# Replacements in a nanobody against UPF0102 protein KC503_33610

The target was UPF0102 protein KC503_33610 from Myxococcia.

Target sequence: MPADGPSTHERGRRGEQIAVDLLRQSGYRIVERNYRWAGGEIDIIAAEGDTLCFVEVRTRQDDERGDPLETVSAHKQRQIVRAARLYLADHDVGDSYVRFDVVGIVYEPEPRAVLIRGAFDAPSNW

Starting nanobody sequence: QVQLVESGGGSVQAGGSLRLSCAASGVISSINSMGWFRQAPGKQREFVAAINIDDGGTYYADSVKGRFTITRDNAKNTMYLQMDSLKPEDTAVYYCNALVPISRNREVLYWGQGTQVTVSS

Folding the sequences together gives this model.
Amino acid sequence: MPADGPSTHERGRRGEQIAVDLLRQSGYRIVERNYRWAGGEIDIIAAEGDTLCFVEVRTRQDDERGDPLETVSAHKQRQIVRAARLYLADHDVGDSYVRFDVVGIVYEPEPRAVLIRGAFDAPSNW
Amino acid sequence: QVQLVESGGGSVQAGGSLRLSCAASGVISSINSMGWFRQAPGKQREFVAAINIDDGGTYYADSVKGRFTITRDNAKNTMYLQMDSLKPEDTAVYYCNALVPISRNREVLYWGQGTQVTVSS
Repeated sequence: MPADGPSTHERGRRGEQIAVDLLRQSGYRIVERNYRWAGGEIDIIAAEGDTLCFVEVRTRQDDERGDPLETVSAHKQRQIVRAARLYLADHDVGDSYVRFDVVGIVYEPEPRAVLIRGAFDAPSNW
Repeated sequence: QVQLVESGGGSVQAGGSLRLSCAASGVISSINSMGWFRQAPGKQREFVAAINIDDGGTYYADSVKGRFTITRDNAKNTMYLQMDSLKPEDTAVYYCNALVPISRNREVLYWGQGTQVTVSS
């Protein structure tokens, strides 16, 4: 472990696993985790029925947000949409619908996770 | 404001059985799903089993299929995990959880405080 306490990487992995667990309990099938490109990553790609979901995982320790349940910023939405377009260009997803979901992780007073289906939309011409 | 209380944990020899209970209480109008996760020392928490309240559908991790059975008592908002043919690798703290809708597109997963299961060889 780092000498200065838990790393952001360790907290991110813990939050991501909680999100995976929530999604599985909610009936999602995990397709891929940590899809990366030069400008960032998509935390989780999962399927719910005929819908392919690009899932952003957020925690209270995210200093840009303070509250993981708040609306994803326009900047972050654009990053996620860009990554999703790259994923779709590389993969044949057939007639799947596409949706952008959020999982918020709250650690206090007690640990819980919140799933938000369709937290934001892609622009109409994306 | 959902409270979950696990019970039924304990120590057992390999090959033995235990039955865990999870009682839900508090301000609940409906729970969509309840489940069990477990965490062994030094490891990340992992999924064990879940049950969908609406249709009774059940889901199991591959490592427990055929050995564990999840059931529920709707009248009491209580879920059970029957654990048979227990192995030392089943040793962990078992956490109950409940998935609760708070709006049309939002669900919250609440956790209990856990109950210890120890399986000795």

All structures and binding effects described here were predicted computationally, and none is an experimental finding.

## Mutant 1: L99Y and E107M

With L99Y and E107M in its CDR3 (numbered sequentially along the chain), the binder was predicted to bind far more loosely. Binder L99 had rested against target S26, while binder E107 had made a backbone hydrogen bond with target L115 and a salt bridge with target R117. The mutant could not be placed reliably. Lost charge or added bulk may have been responsible, and the starting design remained the running best.

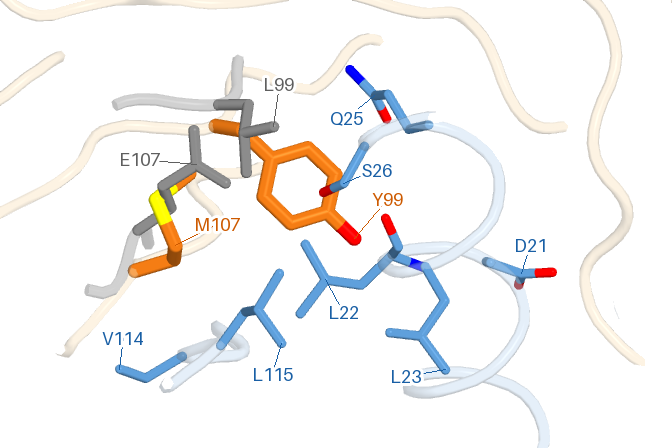
Binder L99Y and E107M overlaid on the earlier pose near target Q25, S26 and L115, with old side chains gray, new ones orange and target residues blue. In every panel, a dashed line is a polar contact in that particular model; the text follows the consensus of the predictions, so the two can differ.

## Mutant 2: N52W, N105R and R106I

Making N52W, N105R and R106I was expected to improve binding. In CDR2, W52 lay against target Q25, where asparagine had made no lasting contact. Binder R105 preserved the hydrogen bonds to the backbone of target R117 and also reached that of G118. Binder I106 only grazed target V114, L115 and I116, whereas arginine had leaned on I116. Framework W111 gained a backbone hydrogen bond with target P111.

The longer reach at positions 52 and 105 may have helped, although no replacement was isolated. All three were carried into the running best.

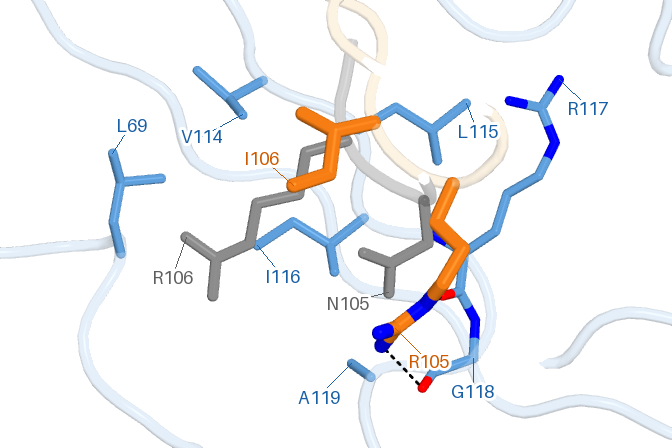
Binder N105R and R106I beside target V114 through A119.

## Mutant 3: E107A and L109S

E107A and L109S were evaluated together, and the prediction was strongly unfavorable. In the running best, binder E107 hydrogen-bonded to target S26 besides pairing with R117, and binder L109 lay against target L22. No dependable pose emerged, plausibly because the small side chains removed both a charge pair and a hydrophobic contact.

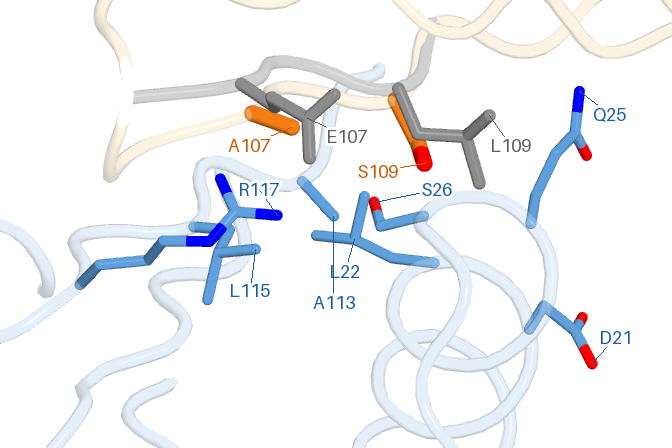
Binder E107A and L109S overlaid on the earlier pose near target L22, S26 and R117.

## Mutant 4: E107Y

With E107Y alone, the binder was predicted to hold the target much more weakly, and its placement became uncertain. Tyrosine could in principle keep the backbone bond to target L115, but could not replace the salt bridge to target R117. The site therefore appeared to need a negative charge, to lack room for a ring, or both.

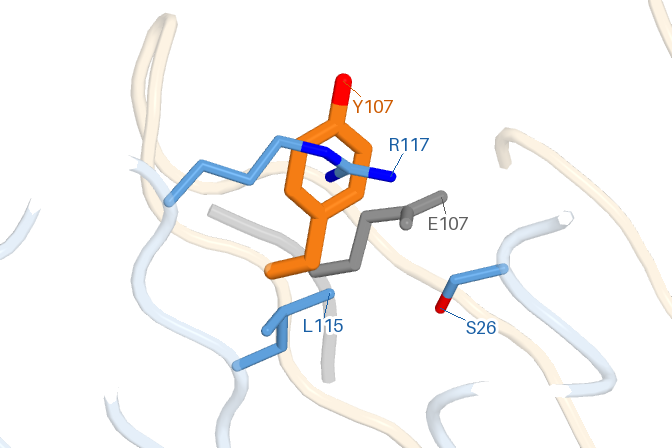
Binder E107Y with target S26, L115 and R117.

## Mutant 5: N97A, R105Y and E107D

Introducing N97A, R105Y and E107D was expected to compromise binding severely. Alanine could not supply the hydrogen bond from binder N97 to target Q25, tyrosine displaced the arginine that had reached the target backbone at R117 and G118, and aspartate shortened the acid. Without a trustworthy pose, the contacts did not show which mattered.

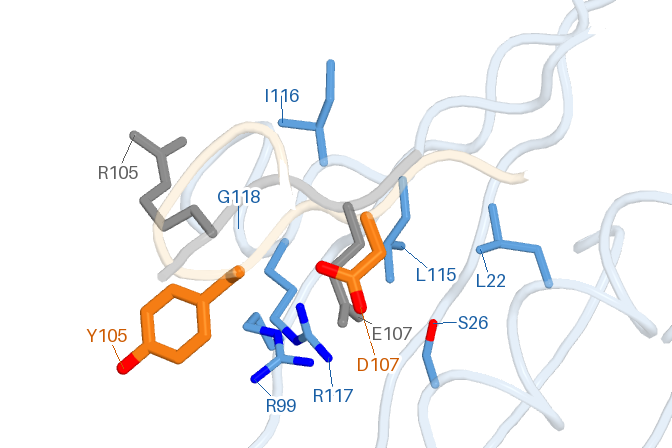
Binder R105Y and E107D overlaid on the earlier pose near target S26, R117 and G118.

## Mutant 6: P101R and E107D

P101R and E107D were assessed as a pair, and the computed effect was favorable. Binder D107 retained glutamate's bonds to target S26, L115 and R117 and also nestled against L115. Binder P101 had made no persistent contact, and R101 sat near target R117, a pairing of like charges that did not explain the gain. Framework W111 lost its backbone bond with target P111 and its contact with A113.

A closer fit of the shorter acid was a possible explanation, and the result suggested that aspartate alone had not caused the loss in mutant 5. Both replacements joined the running best.

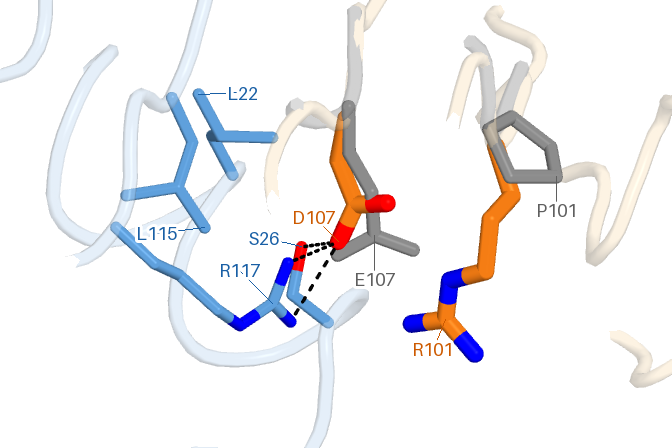
Binder P101R and E107D with target S26, L115 and R117.

## Mutant 7: S33Y, W52S and Y110H

Once S33Y, W52S and Y110H were introduced, modelled binding was far looser. Binder S33 had hydrogen-bonded to target Q25, which binder W52 brushed, and binder Y110 had lain against target E110 and R112. The mutant had no well-defined placement. Crowding near Q25 or the smaller ring at binder position 110 could have contributed.

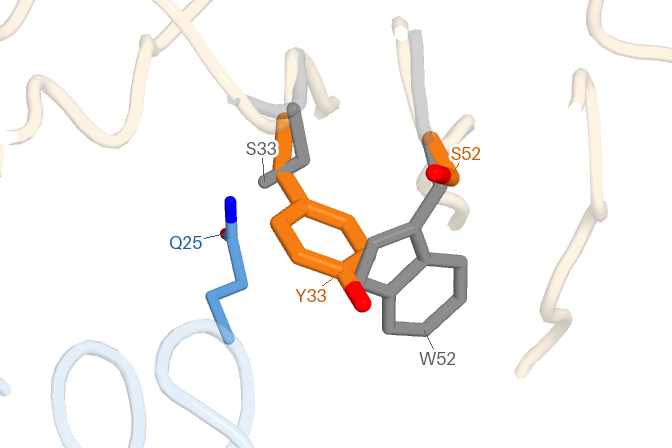
Binder S33Y and W52S overlaid on the earlier pose around target Q25.

## Mutant 8: L99D and R105M

Making L99D and R105M was predicted to impair binding greatly. Binder D99 traded leucine's contact with target Q25 for a hydrogen bond to S26. Binder M105 kept the backbone pairing with target R117 but lost arginine's further bonds to R117 and G118. Elsewhere, binder S33 gained a bond to the target Q25 backbone and binder Y59 met target R24, but binder V108 and Y110 lost target R112, and Y110 also lost target E110. These losses, perhaps with the cost of partly burying an acid, apparently outweighed the gains.

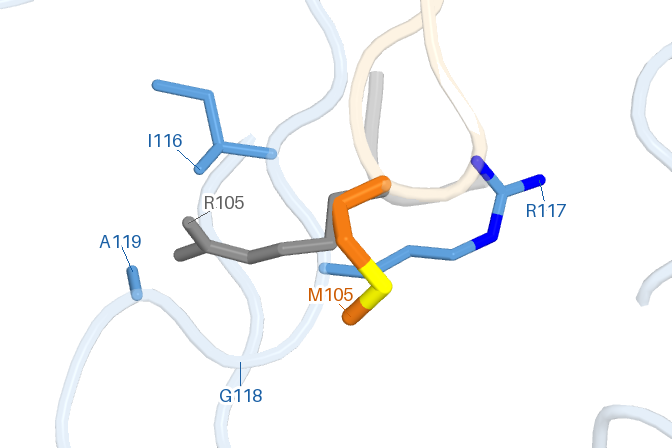
Binder R105M beside target I116 through A119.

## Mutant 9: R105K, V108W and Y110V

R105K, V108W and Y110V were evaluated, and the prediction was highly unfavorable. Binder V108 had fitted against target R112 and V114, with binder Y110 also covering R112. No credible pose was found. Tryptophan may have been too large and valine too small for that surface, while lysine offered fewer hydrogen-bond donors than arginine.

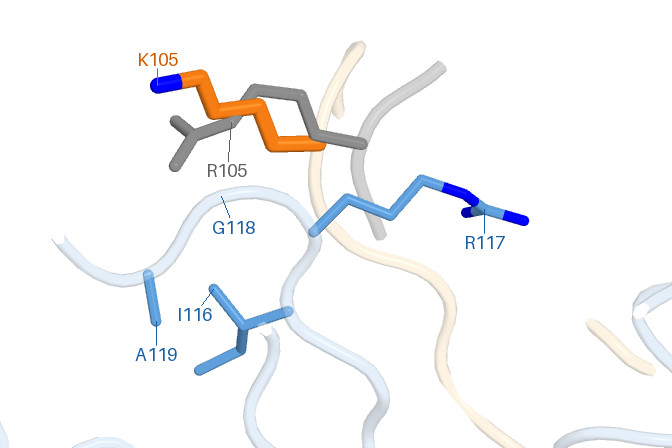
Binder R105K near target R117 and G118.

## Mutant 10: S33H, R101Y and V108I

Carrying S33H, R101Y and V108I, the binder was predicted to bind more loosely. Binder H33 kept a hydrogen bond to target Q25 and added packing, and binder I108 retained target R112 and V114. Binder Y101 removed the like charge near target R117 but found no stable partner, and framework W111 regained its backbone bond with target P111. These contacts did not account for the decline.

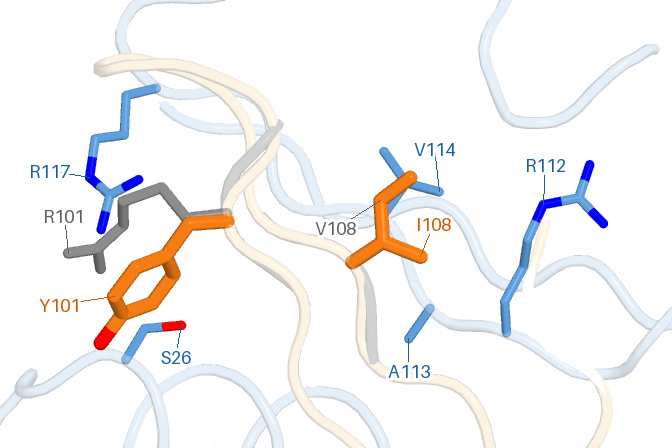
Binder R101Y and V108I with target R112, V114 and R117.

## Mutant 11: R105K and Y110H

Introducing R105K and Y110H was expected to weaken binding sharply. Binder K105 kept the backbone pairing with target R117 and a bond to G118, but lost the side-chain bond to the R117 backbone. Binder H110 only skimmed target E110 and no longer reached R112. Both seemingly conservative replacements thinned the interface, and either could have driven the loss.

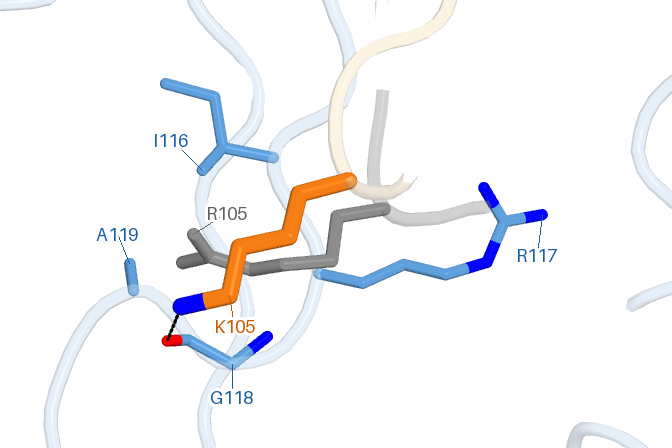
Binder R105K alongside target I116, R117, G118 and A119.

## Mutant 12: I106R, V108A and L109S

I106R, V108A and L109S were assessed together, and the computed effect was very unfavorable. I106R restored the starting residue at a position of only light contact. The other replacements cut back side chains that had met target R112, V114 and L22. Lost packing seemed the likelier cause, although the mutant could not be positioned with confidence.

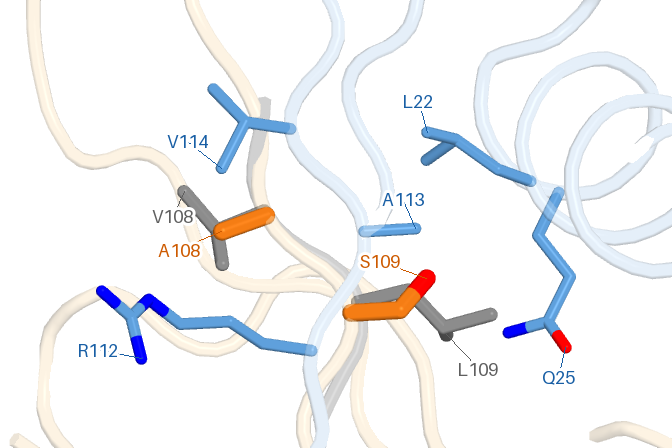
Binder V108A and L109S overlaid on the earlier pose near target L22, R112 and V114.

## Mutant 13: D107S and Y110L

With D107S and Y110L in place, predicted binding was much looser, and the bound arrangement was unresolved. Serine could not form the salt bridge to target R117, and leucine lacked the flat ring that had covered target E110 and R112. The result agreed with earlier losses at both positions without separating them.

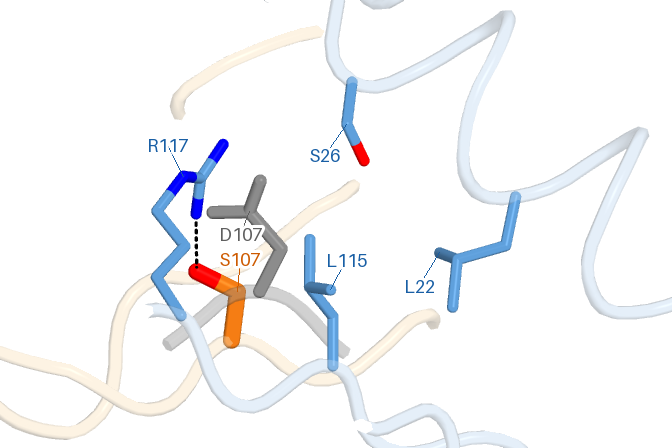
Binder D107S with target S26, L115 and R117.

## Mutant 14: S33N and L109G

Making S33N and L109G was expected to compromise binding heavily. Binder N33 still hydrogen-bonded to target Q25 and also pressed against it. Binder G109 kept the backbone bond with target A113 but lost the contact with L22. The missing side chain, perhaps together with glycine's flexibility, was the more plausible cause.

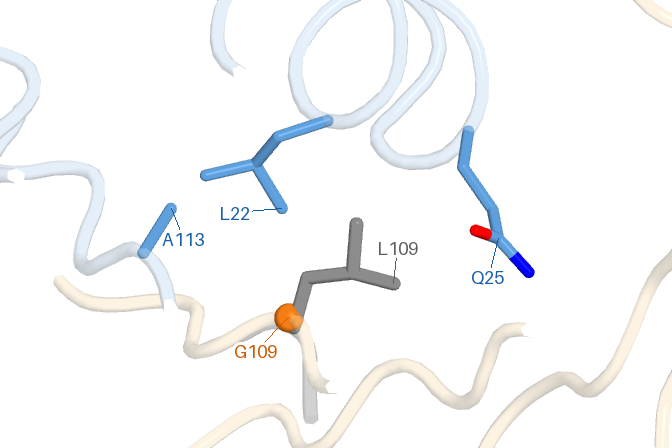
Binder L109G with target L22, Q25 and A113.

## Mutant 15: L109M

L109M was evaluated alone, and the prediction was favorable. Binder M109 preserved the contact with target L22 and the backbone bond with A113, and extended to target Q25, which binder L99 ceased to touch. The flexible, unbranched hydrophobic chain probably fitted this face of the helix better. The mutant became the running best.

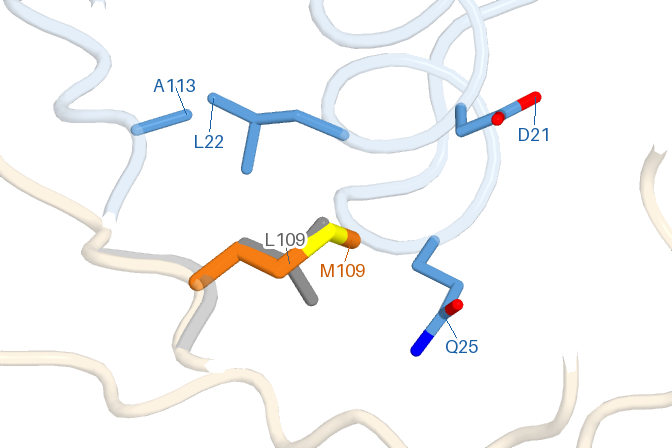
Binder L109M with target D21, L22, Q25 and A113.

## The resulting design

The best design overall combined N52W, P101R, N105R, R106I, E107D and L109M. It was predicted to bind far better than the starting nanobody, with a confidently modelled interface.

Final sequence: QVQLVESGGGSVQAGGSLRLSCAASGVISSINSMGWFRQAPGKQREFVAAIWIDDGGTYYADSVKGRFTITRDNAKNTMYLQMDSLKPEDTAVYYCNALVRISRRIDVMYWGQGTQVTVSS

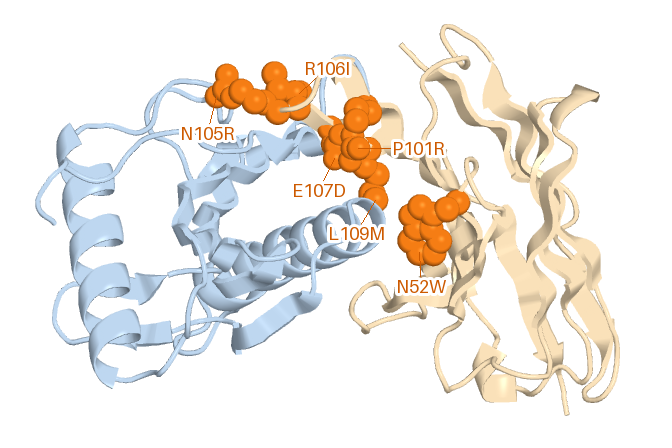
The whole final complex, with the target pale blue, the binder pale orange and side chains that differ from the start as orange spheres.

## What the predictions favored

The predictions favored a CDR3 whose backbone at positions 105, 107 and 109 paired with target R117, L115 and A113. The preferred side chains were arginine at 105 for the target backbone at R117 and G118, an acid at 107 for target S26 and R117, and a sizeable hydrophobic residue at 109 for target L22, with methionine ahead of leucine. Binder V108 and Y110 covered the surface around target R112, while binder S33, W52 and N97 surrounded target Q25 with hydrogen bonds. Binder L99 and framework F37 and W111 supplied further packing.

The predictions argued against removing the acid at binder position 107, shrinking 109, changing the size of 108, or replacing binder S33, L99, R105 or Y110. Only E107Y and L109M were tested alone, so the other preferences were inferred from combined replacements.